Redesigning a nanobody against a helical site on Cas2

An isoleucine stood out on the helical face of the target, a nonpolar side chain among lysines, arginines and acidic residues. The target was the CRISPR-associated endoribonuclease Cas2 from Spirosomataceae bacterium TFI 002, and the binder was a 120-residue nanobody. All structures, and all verdicts on whether binding rose, fell or held, were computed rather than measured.

Target sequence: MLYLISYDIENDRLRTKVAKTLEKAQLQRIQYSVFLGEVSEKNLKDISIRIEKIRSEASDFNVICIPLHQPVIDTIFEIGDQPIDWAYFKGEKDFLII

Starting nanobody: QVQLQESGGGLVQAGGSLRLSCAASGSIDNVYLMDWDRQAPGKQRELVATIYKSGSTGYADSVKGRFTISRDNAKNTVYLQMNSLKPEDTAVYYCNAGELDDDDNITDYWGQGTQVTVSS

Backbone model:
Amino acid sequence: MLYLISYDIENDRLRTKVAKTLEKAQLQRIQYSVFLGEVSEKNLKDISIRIEKIRSEASDFNVICIPLHQPVIDTIFEIGDQPIDWAYFKGEKDFLII
Amino acid sequence: QVQLQESGGGLVQAGGSLRLSCAASGSIDNVYLMDWDRQAPGKQRELVATIYKSGSTGYADSVKGRFTISRDNAKNTVYLQMNSLKPEDTAVYYCNAGELDDDDNITDYWGQGTQVTVSS
């Protein structure tokens, strides 16, 4: 399943740990605090366990995980000069030009 | 090691209620979430509800508004309150605990399961 994972984390060290967790799970950073990638049910659970440990008792620490089904992807509105390469993230090509 | 013991399953009429319990024992300090899953005959296991160590919860769409997951930290027990039960809720319900140890290893622990049967 394709997921968009976004976070808002005040503490710089904890924010870096979350970003590294998502990179090691092979998600691609598409904005400063936004990651996108294919995630299995098992891997999503493992990510949530790791993020829960990183958070511990910290405040100002929020993470959302949004499943992206095709109807949702078709309705996403984008503004800017860094468009998302949907062909790559949907598995229609095997390379990403960033 | 983590050991999980489910209880509270049984036979109930449609529209009725049951409360499942999952008692956790052993080395639980590194458990970061606990789940209730269910499996009906001939179907794949599905996630029903999750409670995180922080107290955050999540639910499958099919049970939202009817089921509530909660925890008693003094007893190391997670509950699933099941209200407005339907025949399609008939399944074996399993408790799961997700552990992340200091060596960065994730381990899933499963209970033996408890049967819930909802008659029409």
């Amino acid at each position: 399943m394709l997921y968009l994972i976004s976070y808002d984390i005040e503490n710089d060290r904890l924010r870096t740990k979350v970003a590294k967790t998502l990179e090691k799970a092979q998600l691609q950073r598409i904005q400063y605090s936004v990651f996108l990638g294919e995630v299995s049910e098992k891997n999503l659970k493992d990510i949530s366990i790791r993020i829960e440990k990183i958070r511990s008792e910290a405040s100002d620490f929020n993470v959302i995980c949004i499943p992206l089904h095709q109807p949702v992807i078709d309705t996403i509105f984008e503004i800017g000069d860094q468009p998302i390469d949907w062909a790559y993230f949907k598995g229609e090509k095997d390379f990403l030009i960033i | 090691q983590v050991q999980l013991q489910e209880s509270g399953g049984g036979l109930v009429q449609a529209g009725g209620s049951l409360r499942l319990s999952c008692a956790a024992s052993g080395s639980i300090d590194n458990v970061y979430l606990m789940d209730w899953d269910r499996q009906a005959p001939g179907k794949q296991r599905e996630l029903v509800a999750t409670i995180y160590k922080s107290g955050s919860t999540g639910y499958a769409d099919s049970v939202k508004g009817r089921f509530t997951i909660s925890r008693d930290n003094a007893k190391n027990t997670v509950y699933l309150q099941m209200n407005s039960l339907k025949p399609e809720d008939t399944a074996v319900y399993y408790c799961n605990a997700g552990e992340l140890d200091d060596d960065d290893n994730i381990t899933d622990y499963w209970g033996q399961g408890t049967q819930v049967t909802v008659s029409s």

Residues are numbered sequentially along each chain, not by an antibody scheme. In the starting model, the binder's Y32, L33, L100 and I106 gathered around that isoleucine, target I49. The binder's CDR2 loop met target S48 and E52, while aspartates in CDR1 and CDR3 paired with target K42, K45, R50 and K53. This design was the first lead, and each variant was built on the current lead and compared with it.

The first variant combined S to I at position 54, N to S at 96, D to T at 101 and D to S at 104. The original residues hydrogen-bonded to target E52, K45, K53 and R50, respectively, and D104 also formed a salt bridge with R50. Introduced together, the substitutions were a large setback for predicted binding. No reliable pose emerged. Disturbing so many polar contacts may have been costly, but no single substitution could be blamed.

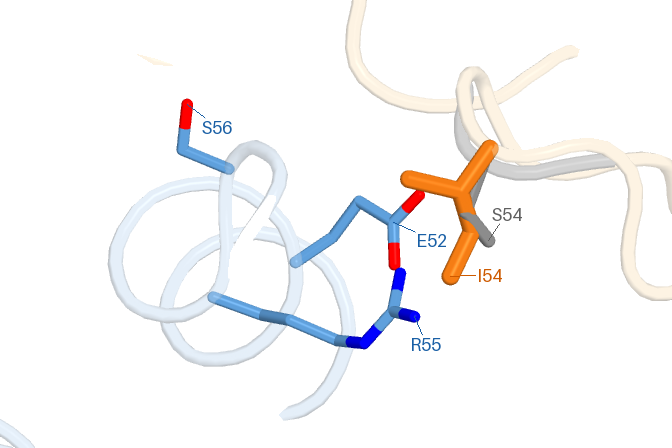
S to I at position 54, overlaid on the lead's pose, with the old side chain gray, the new one orange and target E52, R55 and S56 blue. In every panel, a dashed line is a polar contact in that particular model; some don't hold up in repeat predictions, and the text doesn't count them.

Y to K at position 52 replaced a CDR2 ring that rested against target S48 and E52. With this substitution, predicted binding suffered badly. The complex could not be modelled with confidence. Lysine might seem a natural partner for a glutamate, but a flexible, charged chain was probably a poor replacement for the ring's packing surface.

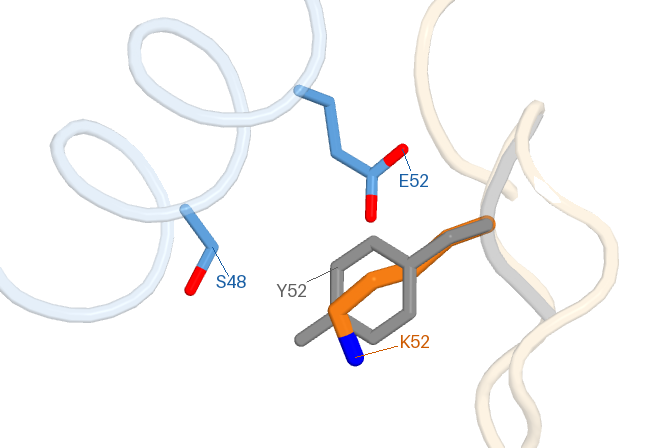
Y to K at position 52, with target S48 and E52.

L to Q at position 100 altered a CDR3 residue lying against target I49, R50 and K53. Computed affinity fell far below that of the current lead. The binder's placement became uncertain. Arginine and lysine have long hydrocarbon stems, which together with I49 probably made a greasy patch ill suited to an amide.

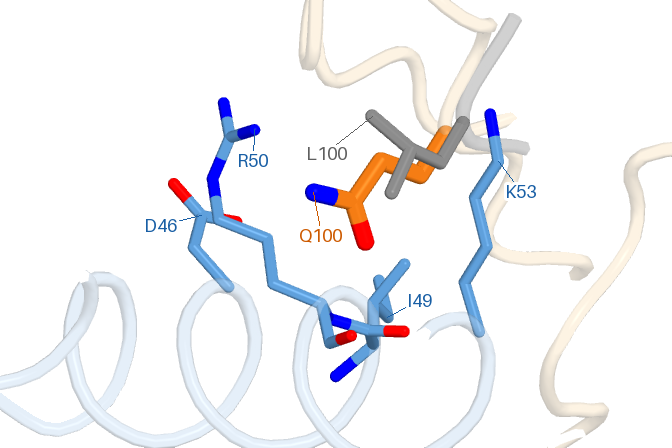
L to Q at position 100, overlaid on the lead's pose near target I49, R50 and K53.

Next came Y to W at position 32, N to G at 96, D to N at 104 and I to D at 106. Y32 had touched target I49, E52 and K53, and I106 target D46, I49 and R50, while N96 and D104 bonded to target K45 and R50. The set was expected to weaken the complex greatly. It gave no dependable pose. An aspartate beside target D46 and I49 was one plausible liability among several.

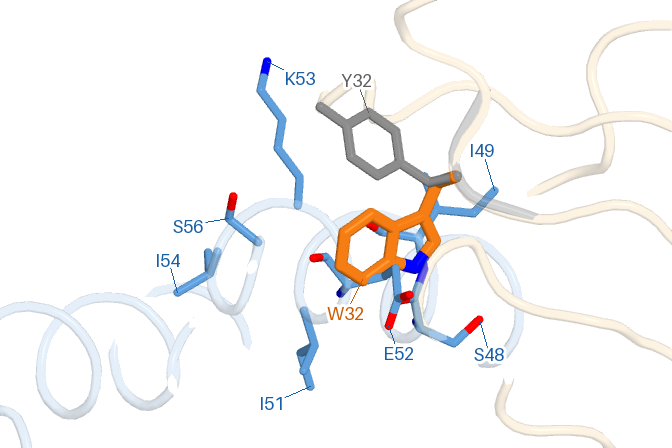
Y to W at position 32, overlaid on the lead's pose near target I49, E52 and K53.

I to V at position 106 trimmed one carbon from the side chain lying on target D46, I49 and R50. This was predicted to make the nanobody bind far worse. No trustworthy structure showed why, but the position may have needed the full reach of isoleucine.

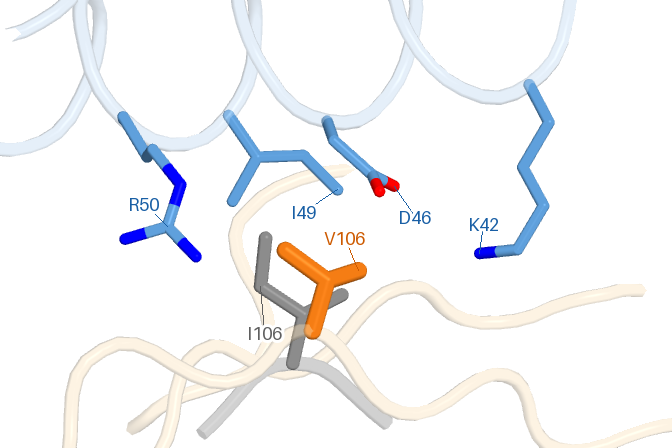
I to V at position 106, with target D46, I49 and R50.

L to R at position 33 changed a CDR1 residue packed against target K45 and I49. The variant was predicted to bind more strongly and became the current lead. R33 kept both contacts and added a hydrogen bond to target S48. Its stem apparently did the leucine's job while its polar tip reached a new partner, despite the positive charge nearby.

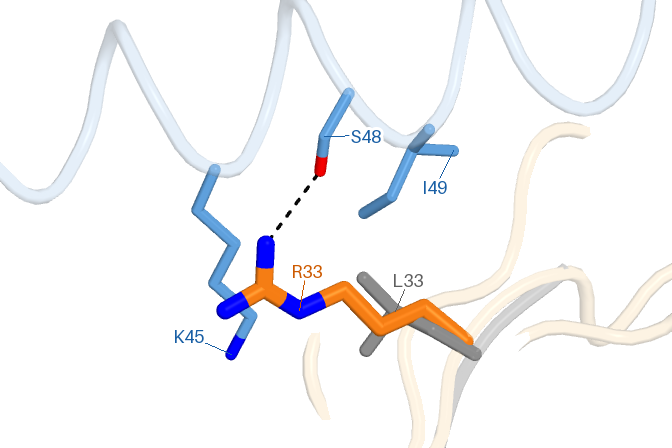
L to R at position 33, with target K45, S48 and I49.

With R33 in place, the next variant carried Y to N at position 32, D to N at 35, L to F at 100 and D to L at 102. Y32 had leaned on target E52 and K53, D35 had paired with target K45, L100 had covered the patch around target I49, and D102 had grazed target K53. In this binder, the combination was a major setback for modelled binding. No clear pose was found, and the four effects could not be separated.

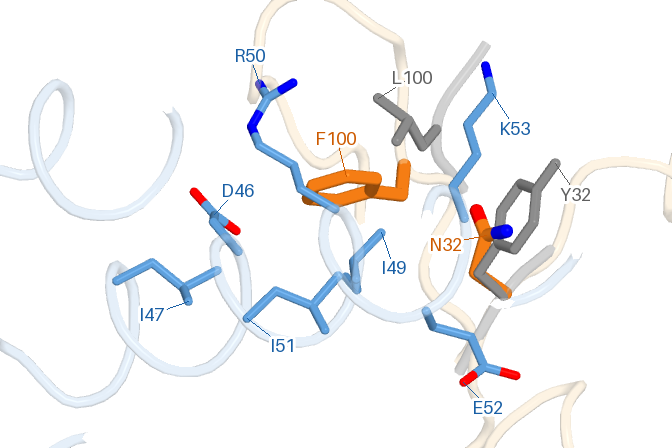
L to F at position 100 and Y to N at 32, overlaid on the lead's pose near target I49, R50, E52 and K53.

L to T at position 100 put a short, branched side chain where leucine met target I49, R50 and K53. Here computed binding suffered heavily. The model settled on no firm arrangement. Threonine was probably too small and too polar to cover the patch.

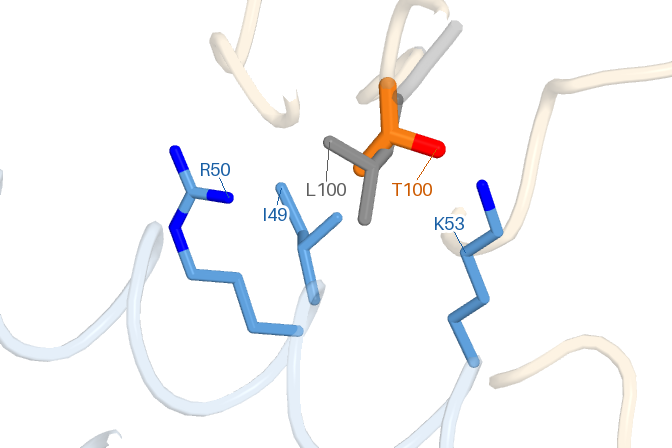
L to T at position 100, overlaid on the lead's pose near target I49, R50 and K53.

L to E at position 100 brought a negative charge to the same contact with target I49, R50 and K53. Predicted affinity was greatly diminished relative to the current lead. There was no credible pose in which to look for salt bridges. As with glutamine and threonine, the result suggested that this spot needed nonpolar surface, whatever the neighbouring charges.

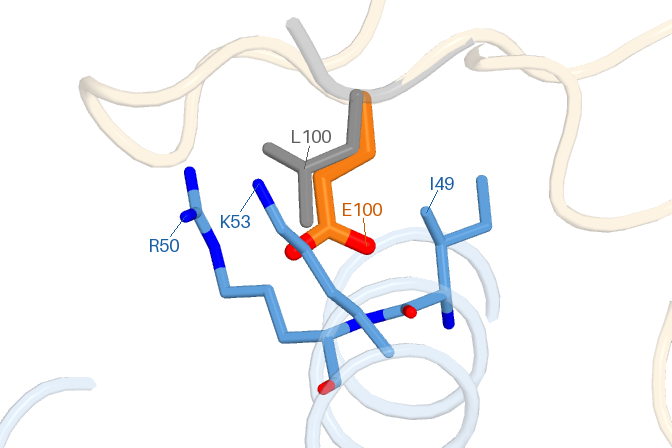
L to E at position 100, overlaid on the lead's pose near target I49, R50 and K53.

D to L at position 102 was then made alone, at a CDR3 residue that only brushed target K53. It was expected to leave the complex much weaker. The pose became unreliable, which so faint a contact did not explain. The aspartate may have supported the loop's shape or its attraction to a positively charged surface.

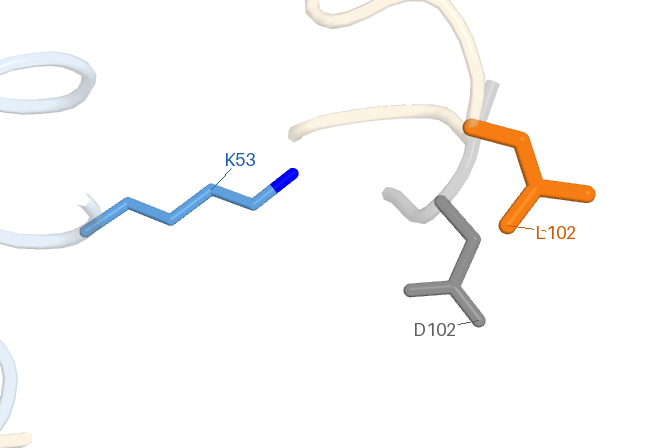
D to L at position 102, with target K53.

Another variant joined M to T at position 34, Y to L at 52, G to N at 58 and L to I at 100. M34 and G58 had no lasting target contact. Y52 packed against target S48 and E52 and hydrogen-bonded to S48, and L100 lay on target I49, R50 and K53. Together, the substitutions made the nanobody bind better in the prediction, and all four passed into the current lead.

L52 touched only target E52, I100 kept the leucine's partners, and T34 and N58 still made no steady contact. The binder's D104 moved its salt bridge from target R50 to K53. Keeping nonpolar bulk at positions 52 and 100 probably preserved packing, although this variant did not show which substitution supplied the gain.

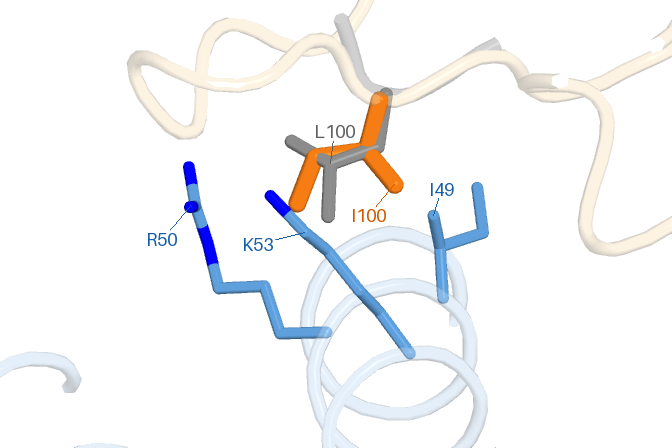
L to I at position 100, with target I49, R50 and K53.

S to L at position 54 changed a CDR2 residue that hydrogen-bonded to target E52 through both backbone and side chain. The variant was computed to bind more strongly and became the current lead. L54 retained the backbone bond and packed against target E52, R55 and S56, while the binder's own S56 gained a hydrogen bond to target R55. The broader contact seemed to outweigh the lost hydroxyl bond.

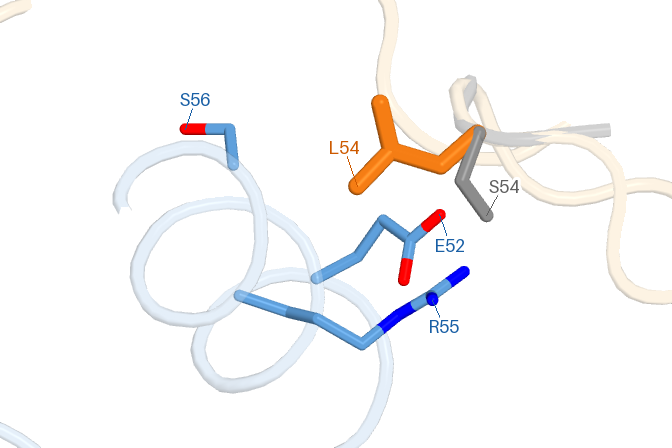
S to L at position 54, with target E52, R55 and S56.

L to Y at position 54 then set an aromatic ring where leucine met target E52, R55 and S56. This was a roughly neutral change for predicted binding, and the lead kept L54. Y54 held the backbone bond to target E52 and touched target E52, S56 and E57. However, hydrogen bonds from binder K53 to target E52 and from binder S56 to target R55 disappeared, so gains and losses may have cancelled.

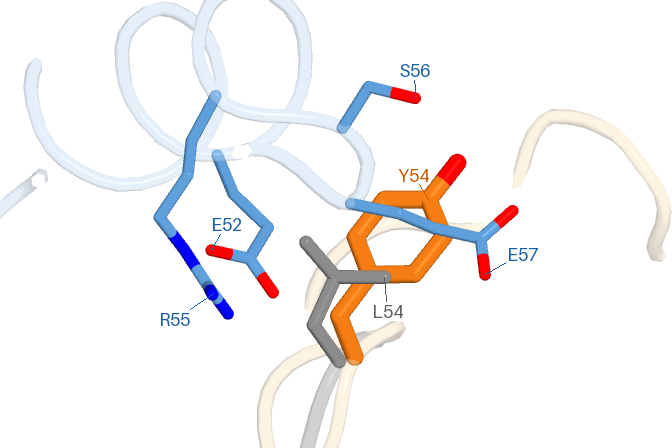
L to Y at position 54, with target E52, R55, S56 and E57.

L to Y at position 54 was also combined with R to A at 33, S to A at 56 and G to R at 98. In the lead, R33 engaged target K45, S48 and I49, binder L54 and S56 both met target R55, and G98 skimmed target I49. Modelled binding suffered severely.

A33 scarcely reached target I49, A56 lost steady contact, and Y54 sat as it had alone. R98 took over the partners of R33 and bonded to the backbone of target K45. Binder D37 and L47 also gained contacts with that lysine, and Y32 with target I49, but N96 lost its hydrogen bond. The contacts did not readily explain so large a drop, a reminder that new interactions need not mean a better design.

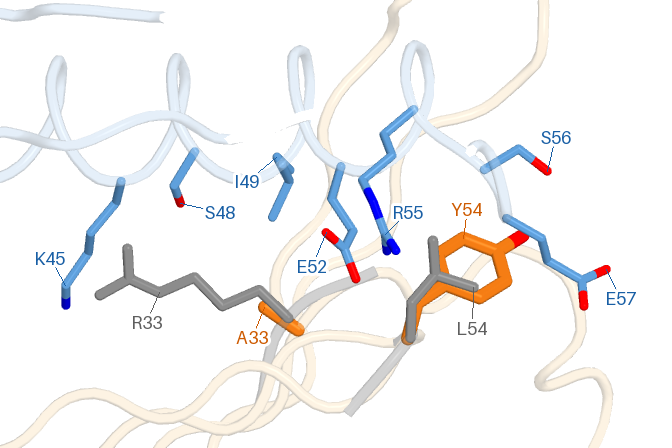
L to Y at position 54 and R to A at 33, with target K45, S48, I49, E52 and R55.

D to Y at position 35 enlarged a CDR1 residue that by then made only glancing contact with target K45. Expected affinity dropped well below that of the current lead. Y35 found no stable partner on the target, and binder N96 lost its hydrogen bond to K45. Exchanging a negative charge for a bulky ring may have unsettled the surroundings of that lysine.

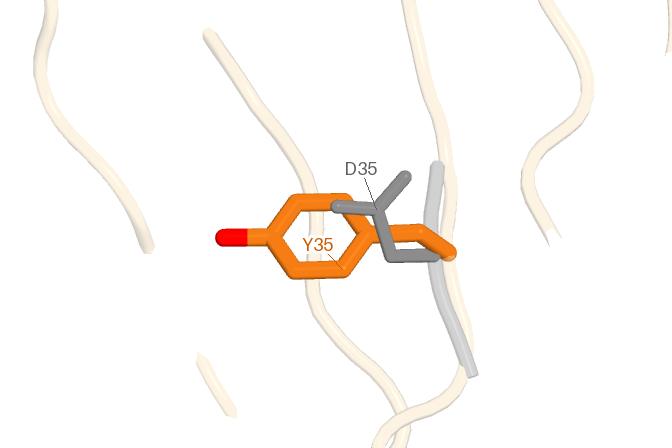
D to Y at position 35, with the lead overlaid on the variant's pose.

L to Y at position 52 restored the starting residue where leucine now rested on target E52. The reversion was expected to weaken the complex sharply. It yielded no convincing pose. Since earlier leads had accommodated tyrosine, the preference probably depended on changes made since, perhaps the nearby L54.

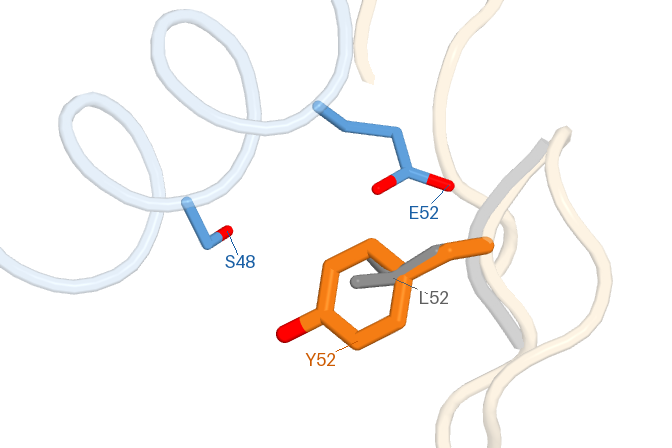
L to Y at position 52, overlaid on the lead's pose near target S48 and E52.

N to K at position 96 replaced the CDR3 amide that hydrogen-bonded to target K45. By computation, this made the nanobody bind much worse. Its position on the target was unresolved. A longer, positive side chain would plausibly both lose the bond and repel the target's lysine.

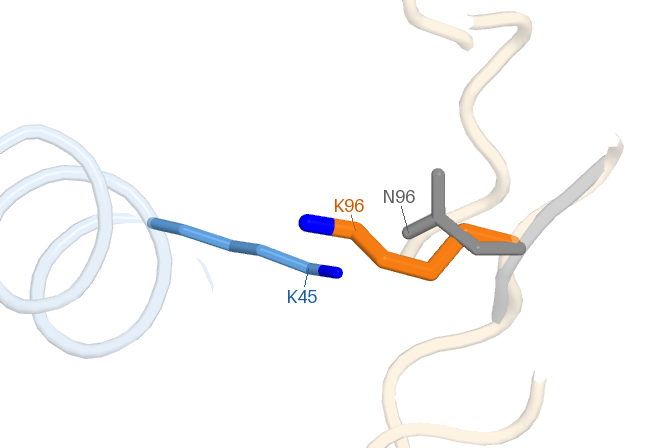
N to K at position 96, overlaid on the lead's pose near target K45.

I to W at position 106 placed a large ring system at the contact with target D46, I49 and R50. The variant was predicted to bind far less strongly. No well-defined complex resulted. Together with the valine result, this suggested a close fit that tolerated neither shrinking nor much added bulk.

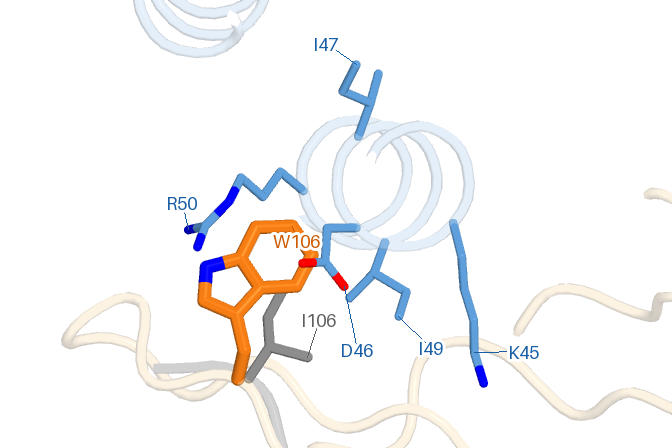
I to W at position 106, overlaid on the lead's pose near target D46, I49 and R50.

The best design overall therefore carried L to R at position 33, M to T at 34, Y to L at 52, S to L at 54, G to N at 58 and L to I at 100. It was predicted to bind far better than the starting nanobody, and its interface was modelled with confidence.

Final nanobody: QVQLQESGGGLVQAGGSLRLSCAASGSIDNVYRTDWDRQAPGKQRELVATILKLGSTNYADSVKGRFTISRDNAKNTVYLQMNSLKPEDTAVYYCNAGEIDDDDNITDYWGQGTQVTVSS

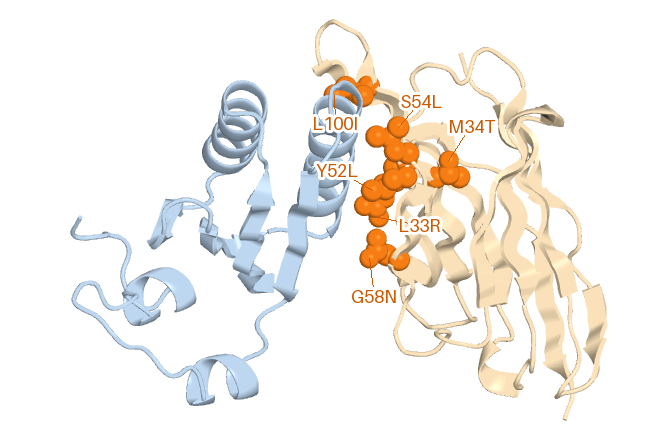
The final complex, with the target pale blue, the binder pale orange and side chains that differ from the start as orange spheres.

The predictions favored a binder that covered target I49 and the stems of its charged neighbours with well-fitted aliphatic side chains: isoleucine or leucine at position 100, and isoleucine at 106. At 33 they favored arginine, which packed while reaching target S48. Around target E52, they preferred leucine at 52 in the final setting and a sizeable packing residue at 54, where leucine and tyrosine fared alike.

Polar contacts framed this core, with binder N96 and D108 holding target K45, D101 and D104 engaging target K53 and R50, and binder S56 reaching target R55. The predictions argued against polar residues at 100, resizing 106, lysine at 52 or 96, and trading the aspartates at 35 and 102 for bulkier, uncharged residues, even where those aspartates hardly touched the target.